Biochemist: How does a nanobody grip a largely helical surface where small hydrophobic patches lie among acidic and basic side chains? That is the problem posed by this site on 2,4-dihydroxyhept-2-ene-1,7-dioic acid aldolase from Alphaproteobacteria.

The target sequence is: MNRLITRGAVTTPTASRYLTQLCKHFAHKIPVEYGANSGRADFPGGSCHFDADDATLSLRLEADSEQSLQHIKAVVEDHLVRFGWRESLNITWESR

The starting nanobody is: QVQLQESGGGLVQPGGSLRLSCAASGFTFSDYIAYWVRQAPEKGLEWVSTISKIGGTGYYKDSVKGRFTVSRDNAKNTLYLQMNSLKPEDAAQYYCAREPTPDGLVPSFKYRGQGTQVTVSS

Predicted structure:
């Protein structure tokens, strides 16, 4: 029952494109549902909700432990940085 | 094969510092998220820190935030843990570990070394 929550944000004019890339990639391995501007990926030990507008990709992580929360952060960061290599993207997390 | 070898443990007084190293071989280290985990006597493995593949972001258990710093040098296939302000509670066998697959979606500490002992004694 211990649920940890954090939020992240990435400033980018192409947030919907990155949302789709992340969700398509994760869907090969874990349960994912998504559309053009919203999505949810269910990781072992937690979940990540994505929301895209014209300027921001917003992230909401829920996890059952510190380990799961921080691991999901690392996974999302690694994939986003690779997909957005041209833009030098950074995630700003609210609890760091 | 896949090998991880920890070093740098030892005996320190409370408030002291140690720097752990982990040499990786037999795989492309930069393709993997890496971890530090620890185990005190008669306890299970406890996650301490995670570091991203590019080494720019470390993530920490709350009880070690501000005291421990994880880093990596992918050119040298090496993972580090700088431990400052050590407490008796930090005494444990410390292991470096990597994720099972390069996609990072299934966390596990299965791939870890033999560990290095950290003892904190007044």
């Amino acid at each position: 029952m211990n649920r940890l929550i954090t939020r992240g944000a990435v400033t980018t004019p192409t947030a919907s494109r990155y949302l789709t890339q992340l969700c398509k990639h994760f869907a090969h391995k874990i349960p994912v549902e998504y559309g053009a501007n919203s999505g949810r990926a269910d990781f072992p030990g937690g979940s990540c909700h994505f929301d895209a507008d014209d300027a921001t990709l917003s992230l909401r992580l829920e996890a059952d432990s510190e380990q799961s929360l921080q691991h999901i952060k690392a996974v999302v960061e690694d994939h986003l940085v690779r997909f957005g290599w041209r833009e030098s993207l950074n995630i700003t997390w609210e609890s760091r | 094969q896949v090998q991880l070898q920890e070093s740098g443990g030892g005996l320190v007084q409370p408030g002291g510092s140690l720097r752990l190293s982990c040499a990786a071989s037999g795989f492309t280290f930069s393709d993997y998220i890496a971890y530090w985990v620890r185990q005190a006597p008669e306890k299970g493995l406890e996650w301490v820190s995670t570091i991203s593949k590019i080494g720019g972001t470390g993530y920490y258990k709350d009880s070690v935030k501000g005291r421990f710093t994880v880093s990596r040098d992918n050119a040298k296939n090496t993972l580090y843990l700088q431990m400052n302000s050590l407490k008796p509670e930090d005494a444990a066998q410390y292991y470096c570990a990597r994720e099972p697959t390069p996609d990072g979606l299934v966390p596990s500490f299965k791939y870890r070394g033999q560990g290095t002992q950290v003892t904190v004694s007044s």

Structural biologist: Every structure and outcome here reflects a computed view of the interface, not a laboratory measurement. Numbering runs sequentially along each chain, without an antibody scheme, and all swaps are in the binder.

Biochemist: What happens with p.Ile33Tyr in CDR1 and p.Tyr59Asn in CDR2?

Structural biologist: Predicted binding is greatly reduced, so the start remains the running best. Ile33 originally rests against target His71, Ala74 and Val75, while Tyr59 lies along target Gln70, Lys73 and Ala74 and hydrogen-bonds to Glu77. The new design cannot be placed reliably, so its contacts are unknown.

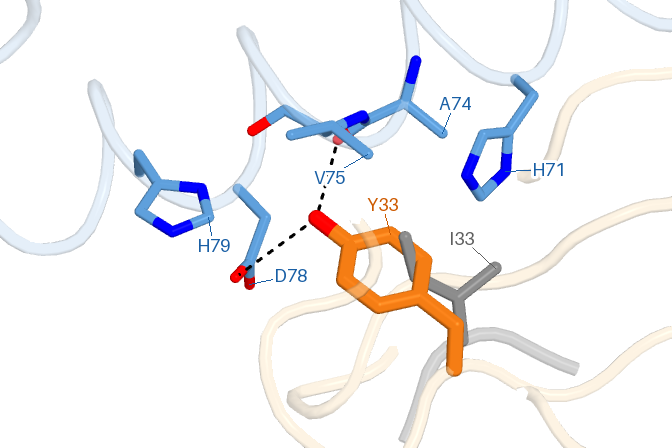
The p.Ile33Tyr swap near target His71, Ala74 and Val75, with the old side chain gray, the new one orange and target residues blue. These views use one predicted model apiece and draw its polar contacts as dashes; the text counts only contacts that most of the models share.

Biochemist: And p.Lys53Ala, in CDR2?

Structural biologist: Predicted affinity rises sharply, making this the running best. Lys53 touches target Asp78 but brings its positive charge close to target Arg82. Alanine keeps the backbone hydrogen bond to Asp78 and probably relieves that repulsion. Binder Ser52 also gains contact with target Ala74 and a hydrogen bond to Glu77.

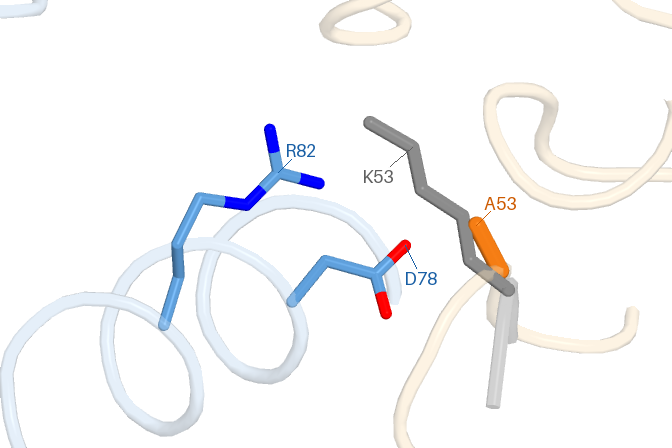
The p.Lys53Ala swap beside target Asp78 and Arg82.

Biochemist: How about p.Ile33Lys with p.Ser52Tyr?

Structural biologist: Predicted affinity falls steeply, and neither is kept. No dependable binding arrangement emerges. Lysine would put charge against target Ala74 and Val75, and tyrosine may be too bulky where serine meets target Glu77, but either could be responsible.

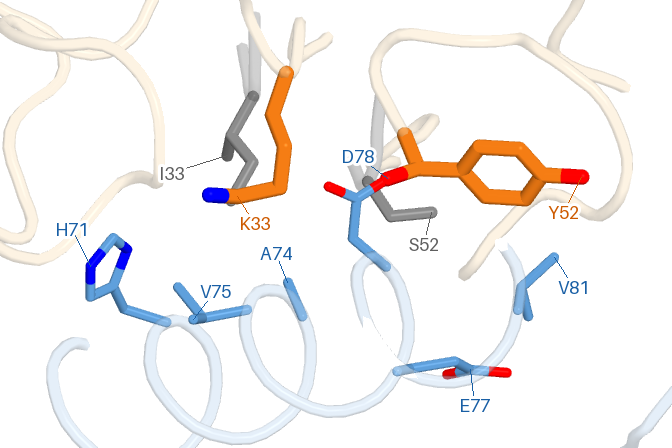
The p.Ile33Lys and p.Ser52Tyr swaps near target Ala74, Val75 and Glu77.

Biochemist: What does p.Tyr59Asn do alone?

Structural biologist: It greatly reduces predicted binding relative to the running best, again leaving the nanobody's placement uncertain. Asparagine is probably too short to cover target Gln70, Lys73 and Ala74 while reaching Glu77, as tyrosine's ring and hydroxyl do.

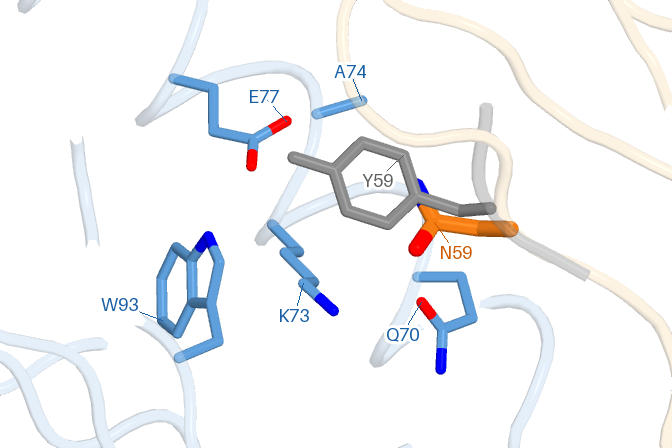
The p.Tyr59Asn swap with target Gln70, Lys73, Ala74 and Glu77.

Biochemist: What about p.Ser52Thr and p.Gly55Leu, both in CDR2?

Structural biologist: Predicted binding is improved, and both join Ala53 in the running best. Threonine retains serine's interactions and fits more closely against target Glu77. Where Gly55 only grazes target Glu77 and Asp78, leucine leans on Glu77 and Val81. Binder Tyr59 adds a hydrogen bond to target Trp93, though Ile33 leaves target His71. Fuller packing plausibly helps, but the swaps' shares cannot be separated.

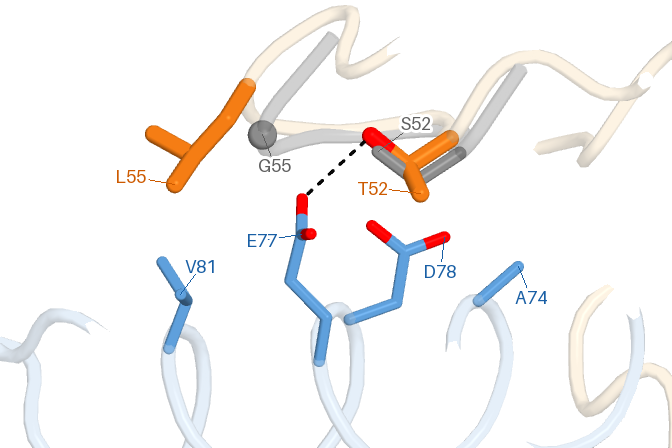
The p.Ser52Thr and p.Gly55Leu swaps near target Ala74, Glu77 and Val81.

Biochemist: And p.Ile33Leu?

Structural biologist: Predicted binding is essentially unchanged, so isoleucine stays. Leucine keeps the contact with target Ala74 and loses the one with Val75. A similarly sized aliphatic side chain seems adequate for this patch.

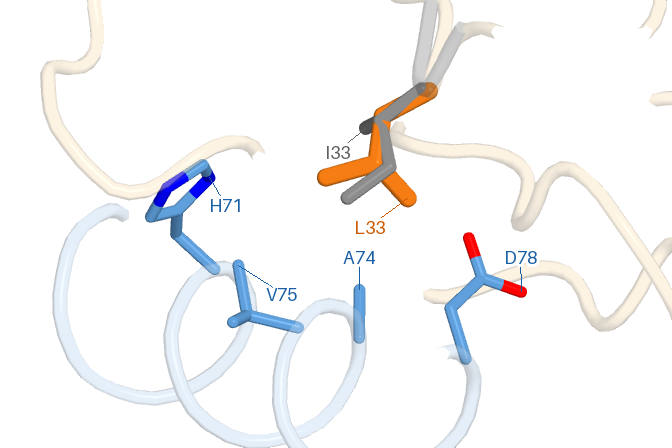
The p.Ile33Leu swap beside target Ala74 and Val75.

Biochemist: What comes of p.Thr52Asn with p.Ile54Asn, in CDR2?

Structural biologist: A large fall in predicted affinity, so both are dropped. Asn52 shifts from target Glu77 to Asp78, and binder Leu55 and Thr57 lose Glu77 too. Asn54 adds hydrogen bonds to target Asp78 but gives up isoleucine's contacts with Val81 and Arg82. The new bonds apparently cannot repay those losses.

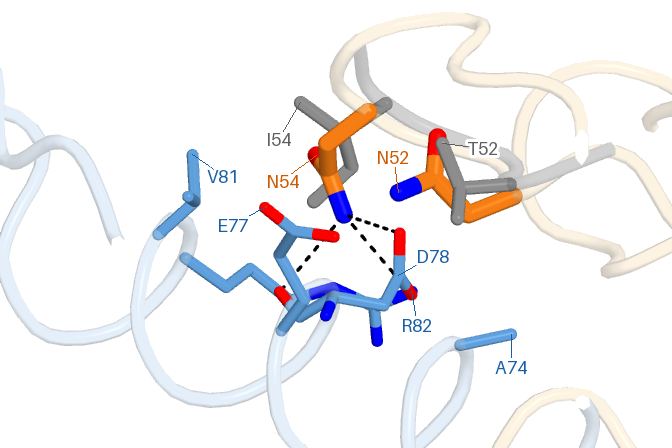
The p.Ile54Asn and p.Thr52Asn swaps with target Glu77, Asp78, Val81 and Arg82.

Biochemist: How does p.Leu55Arg fare with p.Leu105Ile, in CDR3?

Structural biologist: Predicted affinity holds about level, and the running best stands. Arg55 leaves target Glu77, still touches Val81, and hydrogen-bonds to Asn90 and the Leu89 backbone. Ile105 occupies leucine's largely hydrophobic niche among target Phe26, Lys29, Ile30 and Phe43. The swaps could each be neutral or could offset one another.

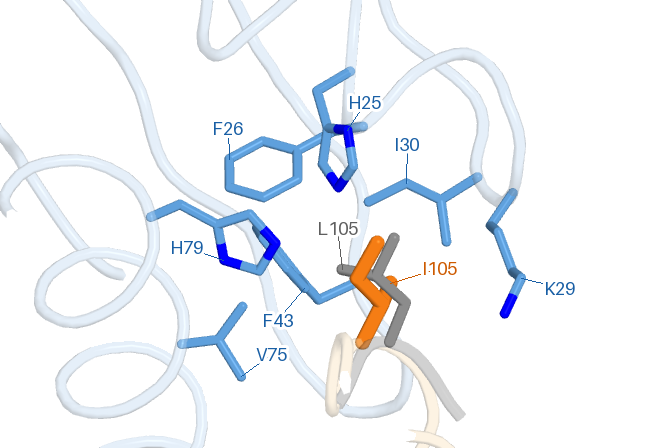
The p.Leu105Ile swap among target Phe26, Lys29, Ile30 and Phe43.

Biochemist: And p.Thr52Asn with p.Leu105Thr?

Structural biologist: This design has far lower predicted affinity than the running best. Again Asn52 and binder Thr57 let go of target Glu77, which casts suspicion on the asparagine. Thr105 keeps leucine's neighbors, but a smaller, polar side chain may suit them less well, so it could contribute.

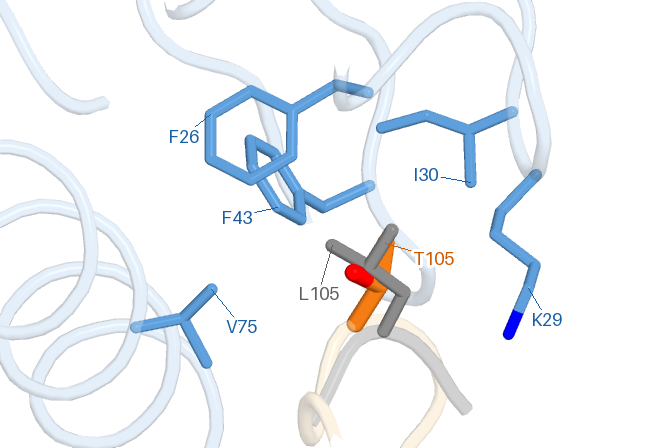
The p.Leu105Thr swap among target Phe26, Lys29, Ile30 and Phe43.

Biochemist: What about p.Gly104Ile and p.Pro107Tyr, both in CDR3?

Structural biologist: Predicted binding is reduced, and neither carries forward. The Gly104 backbone hydrogen-bonds to target His71, whereas isoleucine merely brushes Val75. Tyr107 keeps proline's contact with target His71 but exchanges Pro44 for Gln67. Glycine's flexibility and proline's rigidity may both help shape this loop.

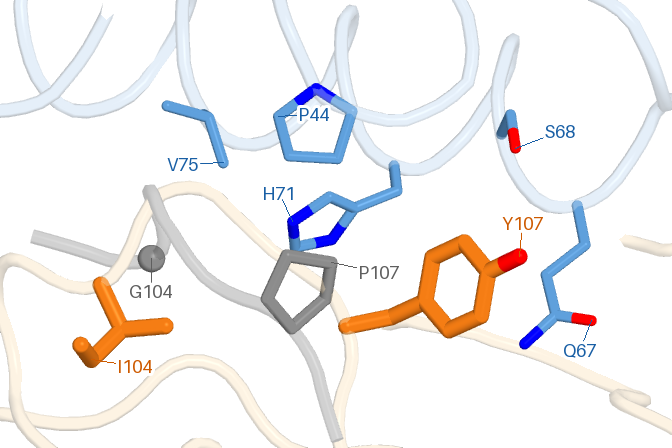
The p.Pro107Tyr and p.Gly104Ile swaps near target Pro44, Gln67, His71 and Val75.

Biochemist: What follows from p.Thr57Tyr in CDR2 and p.Phe109Asn in CDR3?

Structural biologist: Predicted affinity falls far below the running best. Tyr57 touches target Glu77 without threonine's hydrogen bond, and Asn109 scarcely reaches target Gln67, where the phenylalanine ring rests. Binder Thr52 also loses Glu77, and Tyr35 loses its hydrogen bond to target His71, suggesting that the disturbance spreads.

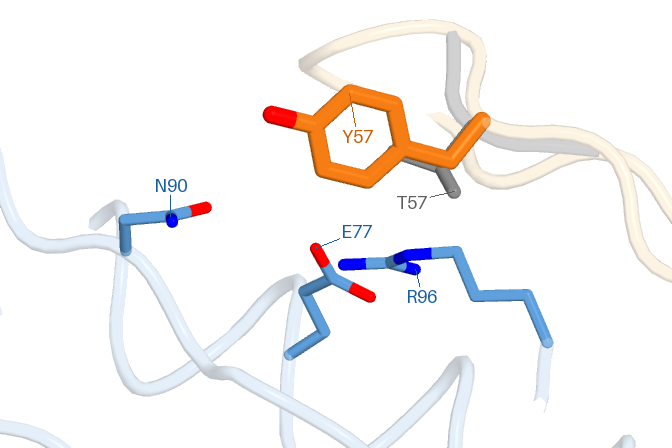
The p.Thr57Tyr swap with target Glu77, Asn90 and Arg96.

Biochemist: And p.Thr52Arg with p.Glu99Gln, in CDR3?

Structural biologist: Predicted binding is greatly reduced, so the running best remains. Arg52 forms salt bridges with target Glu77 and Asp78, but binder Leu55 comes away from target Glu77 and Val81, and Thr57 loses its hydrogen bond. Gln99 touches target His71 without glutamate's hydrogen bond. Arginine's bulk may outweigh its favorable charge, though the glutamine could matter too.

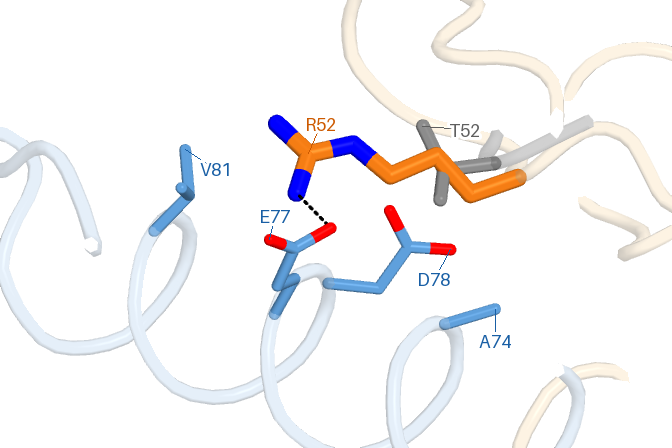
The p.Thr52Arg swap near target Ala74, Glu77 and Asp78.

Biochemist: How about p.Tyr59Trp with p.Asp103Tyr, in CDR3?

Structural biologist: Predicted affinity falls sharply, and both are left behind. Trp59 still meets target Gln70 and Lys73, but loses Ala74 and tyrosine's hydrogen bonds to Glu77 and Trp93. Tyr103 lies against target Arg82, forfeiting aspartate's salt bridge to Lys29. Extra aromatic surface seems a poor substitute for these polar partnerships.

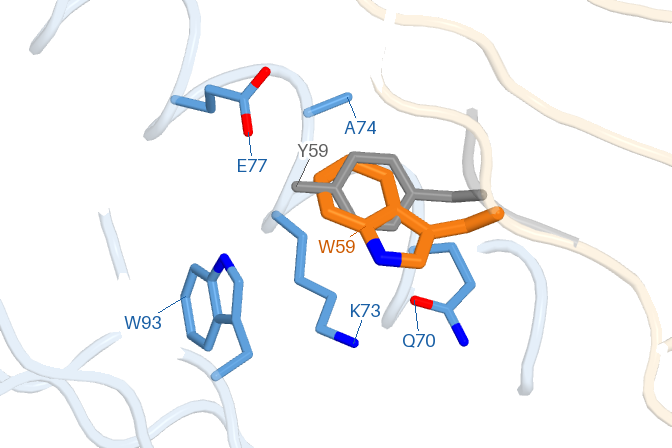
The p.Tyr59Trp swap with target Gln70, Lys73, Glu77 and Trp93.

Biochemist: What about p.Tyr59His with p.Leu105Ile?

Structural biologist: Against the running best, predicted binding is reduced. His59 covers tyrosine's patch and hydrogen-bonds to target Gln70 and Glu77, but no longer to Trp93. Binder Thr52 and Leu55 lose Glu77. Ile105 preserves leucine's contacts, so the shorter histidine is the likelier cause, although it is not isolated here.

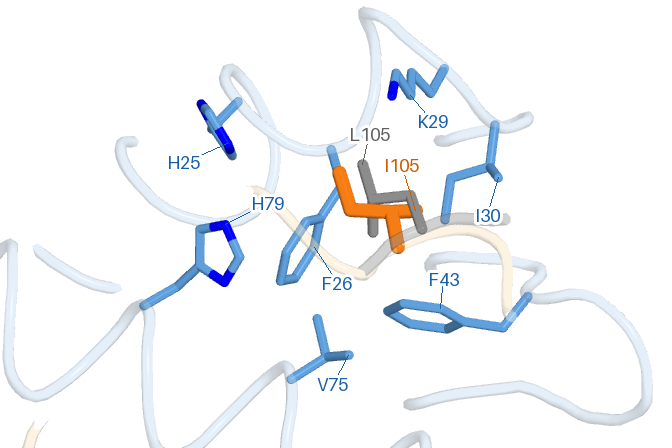
The p.Leu105Ile swap beside target Phe26, Lys29, Ile30 and Phe43.

Biochemist: And p.Ile33Phe with p.Ile54His?

Structural biologist: The pair greatly reduces predicted binding and is not retained. Phe33 keeps target Ala74 and Val75 and extends to Asp78, while His54 loses isoleucine's packing against target Asp78 and Val81. Binder Thr52 switches from target Glu77 to Asp78, and Tyr35 loses its hydrogen bond to target His71. The rings may push the loops out of register.

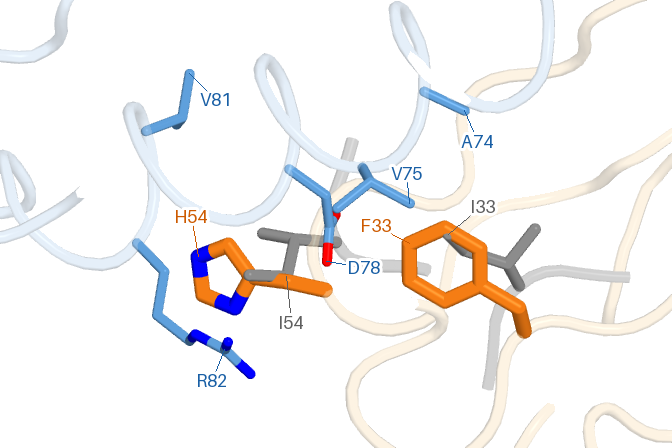
The p.Ile54His and p.Ile33Phe swaps near target Val75, Asp78, Val81 and Arg82.

Biochemist: What happens with p.Ala34Met, in CDR1, and p.Leu55Arg?

Structural biologist: Predicted affinity rises, and this becomes the running best. Arg55 again keeps target Val81 and trades Glu77 for hydrogen bonds to Asn90 and the Leu89 backbone. Neither alanine nor methionine at 34 touches the target consistently. Since the same arginine contacts bring no net gain alongside Ile105, contacts alone do not explain this result. Methionine might act indirectly through the nanobody's own packing.

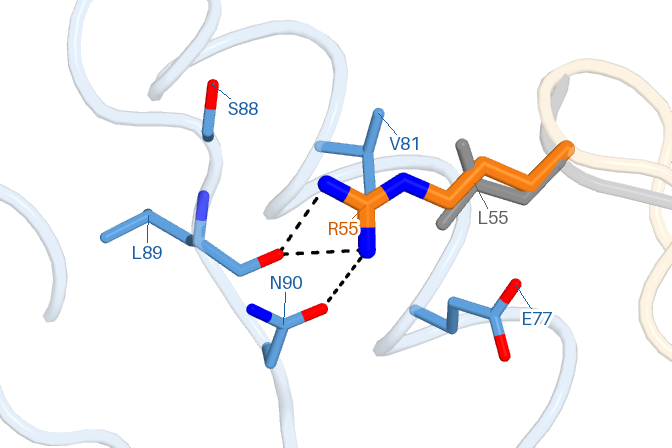
The p.Leu55Arg swap with target Val81, Leu89 and Asn90.

Biochemist: Which design is best overall?

Structural biologist: That one, with predicted binding greatly improved over the start. It carries p.Ala34Met, p.Ser52Thr, p.Lys53Ala and p.Gly55Arg, and its interface is modelled with confidence.

Its sequence is: QVQLQESGGGLVQPGGSLRLSCAASGFTFSDYIMYWVRQAPEKGLEWVSTITAIRGTGYYKDSVKGRFTVSRDNAKNTLYLQMNSLKPEDAAQYYCAREPTPDGLVPSFKYRGQGTQVTVSS

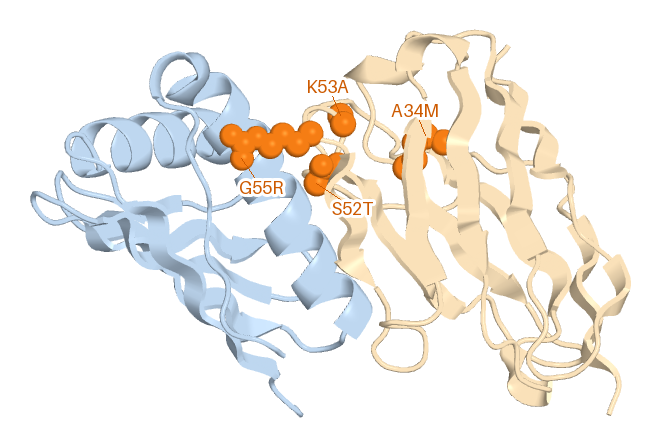
The whole final complex, with the target pale blue, the binder pale orange and side chains that differ from the start as orange spheres.

Biochemist: So what does this target want from a binder?

Structural biologist: The predictions favor hydroxyl groups around target Glu77, supplied by Thr52, Thr57 and Tyr59, with the tyrosine ring lying along the helix. They favor a small, neutral residue at 53 near target Arg82, and aliphatic side chains at 33, 54 and 105 for the hydrophobic patches. Position 55 accommodates leucine or arginine, both long enough to reach target Val81, and the best design pairs arginine with Met34. It also keeps Asp103 against target Lys29, Phe109 against target Gln67, and Tyr35, Gly104 and Pro107 around target His71.

The clearest things to avoid are lysine at 53 and asparagine at 59. Paired swaps also argue, less directly, against bulk at 52 or 57, rings or charge at 33, and replacing Gly104 and Pro107 together. Added hydrogen bonds or salt bridges do not rescue predicted binding in designs that disrupt the hydroxyl network around target Glu77.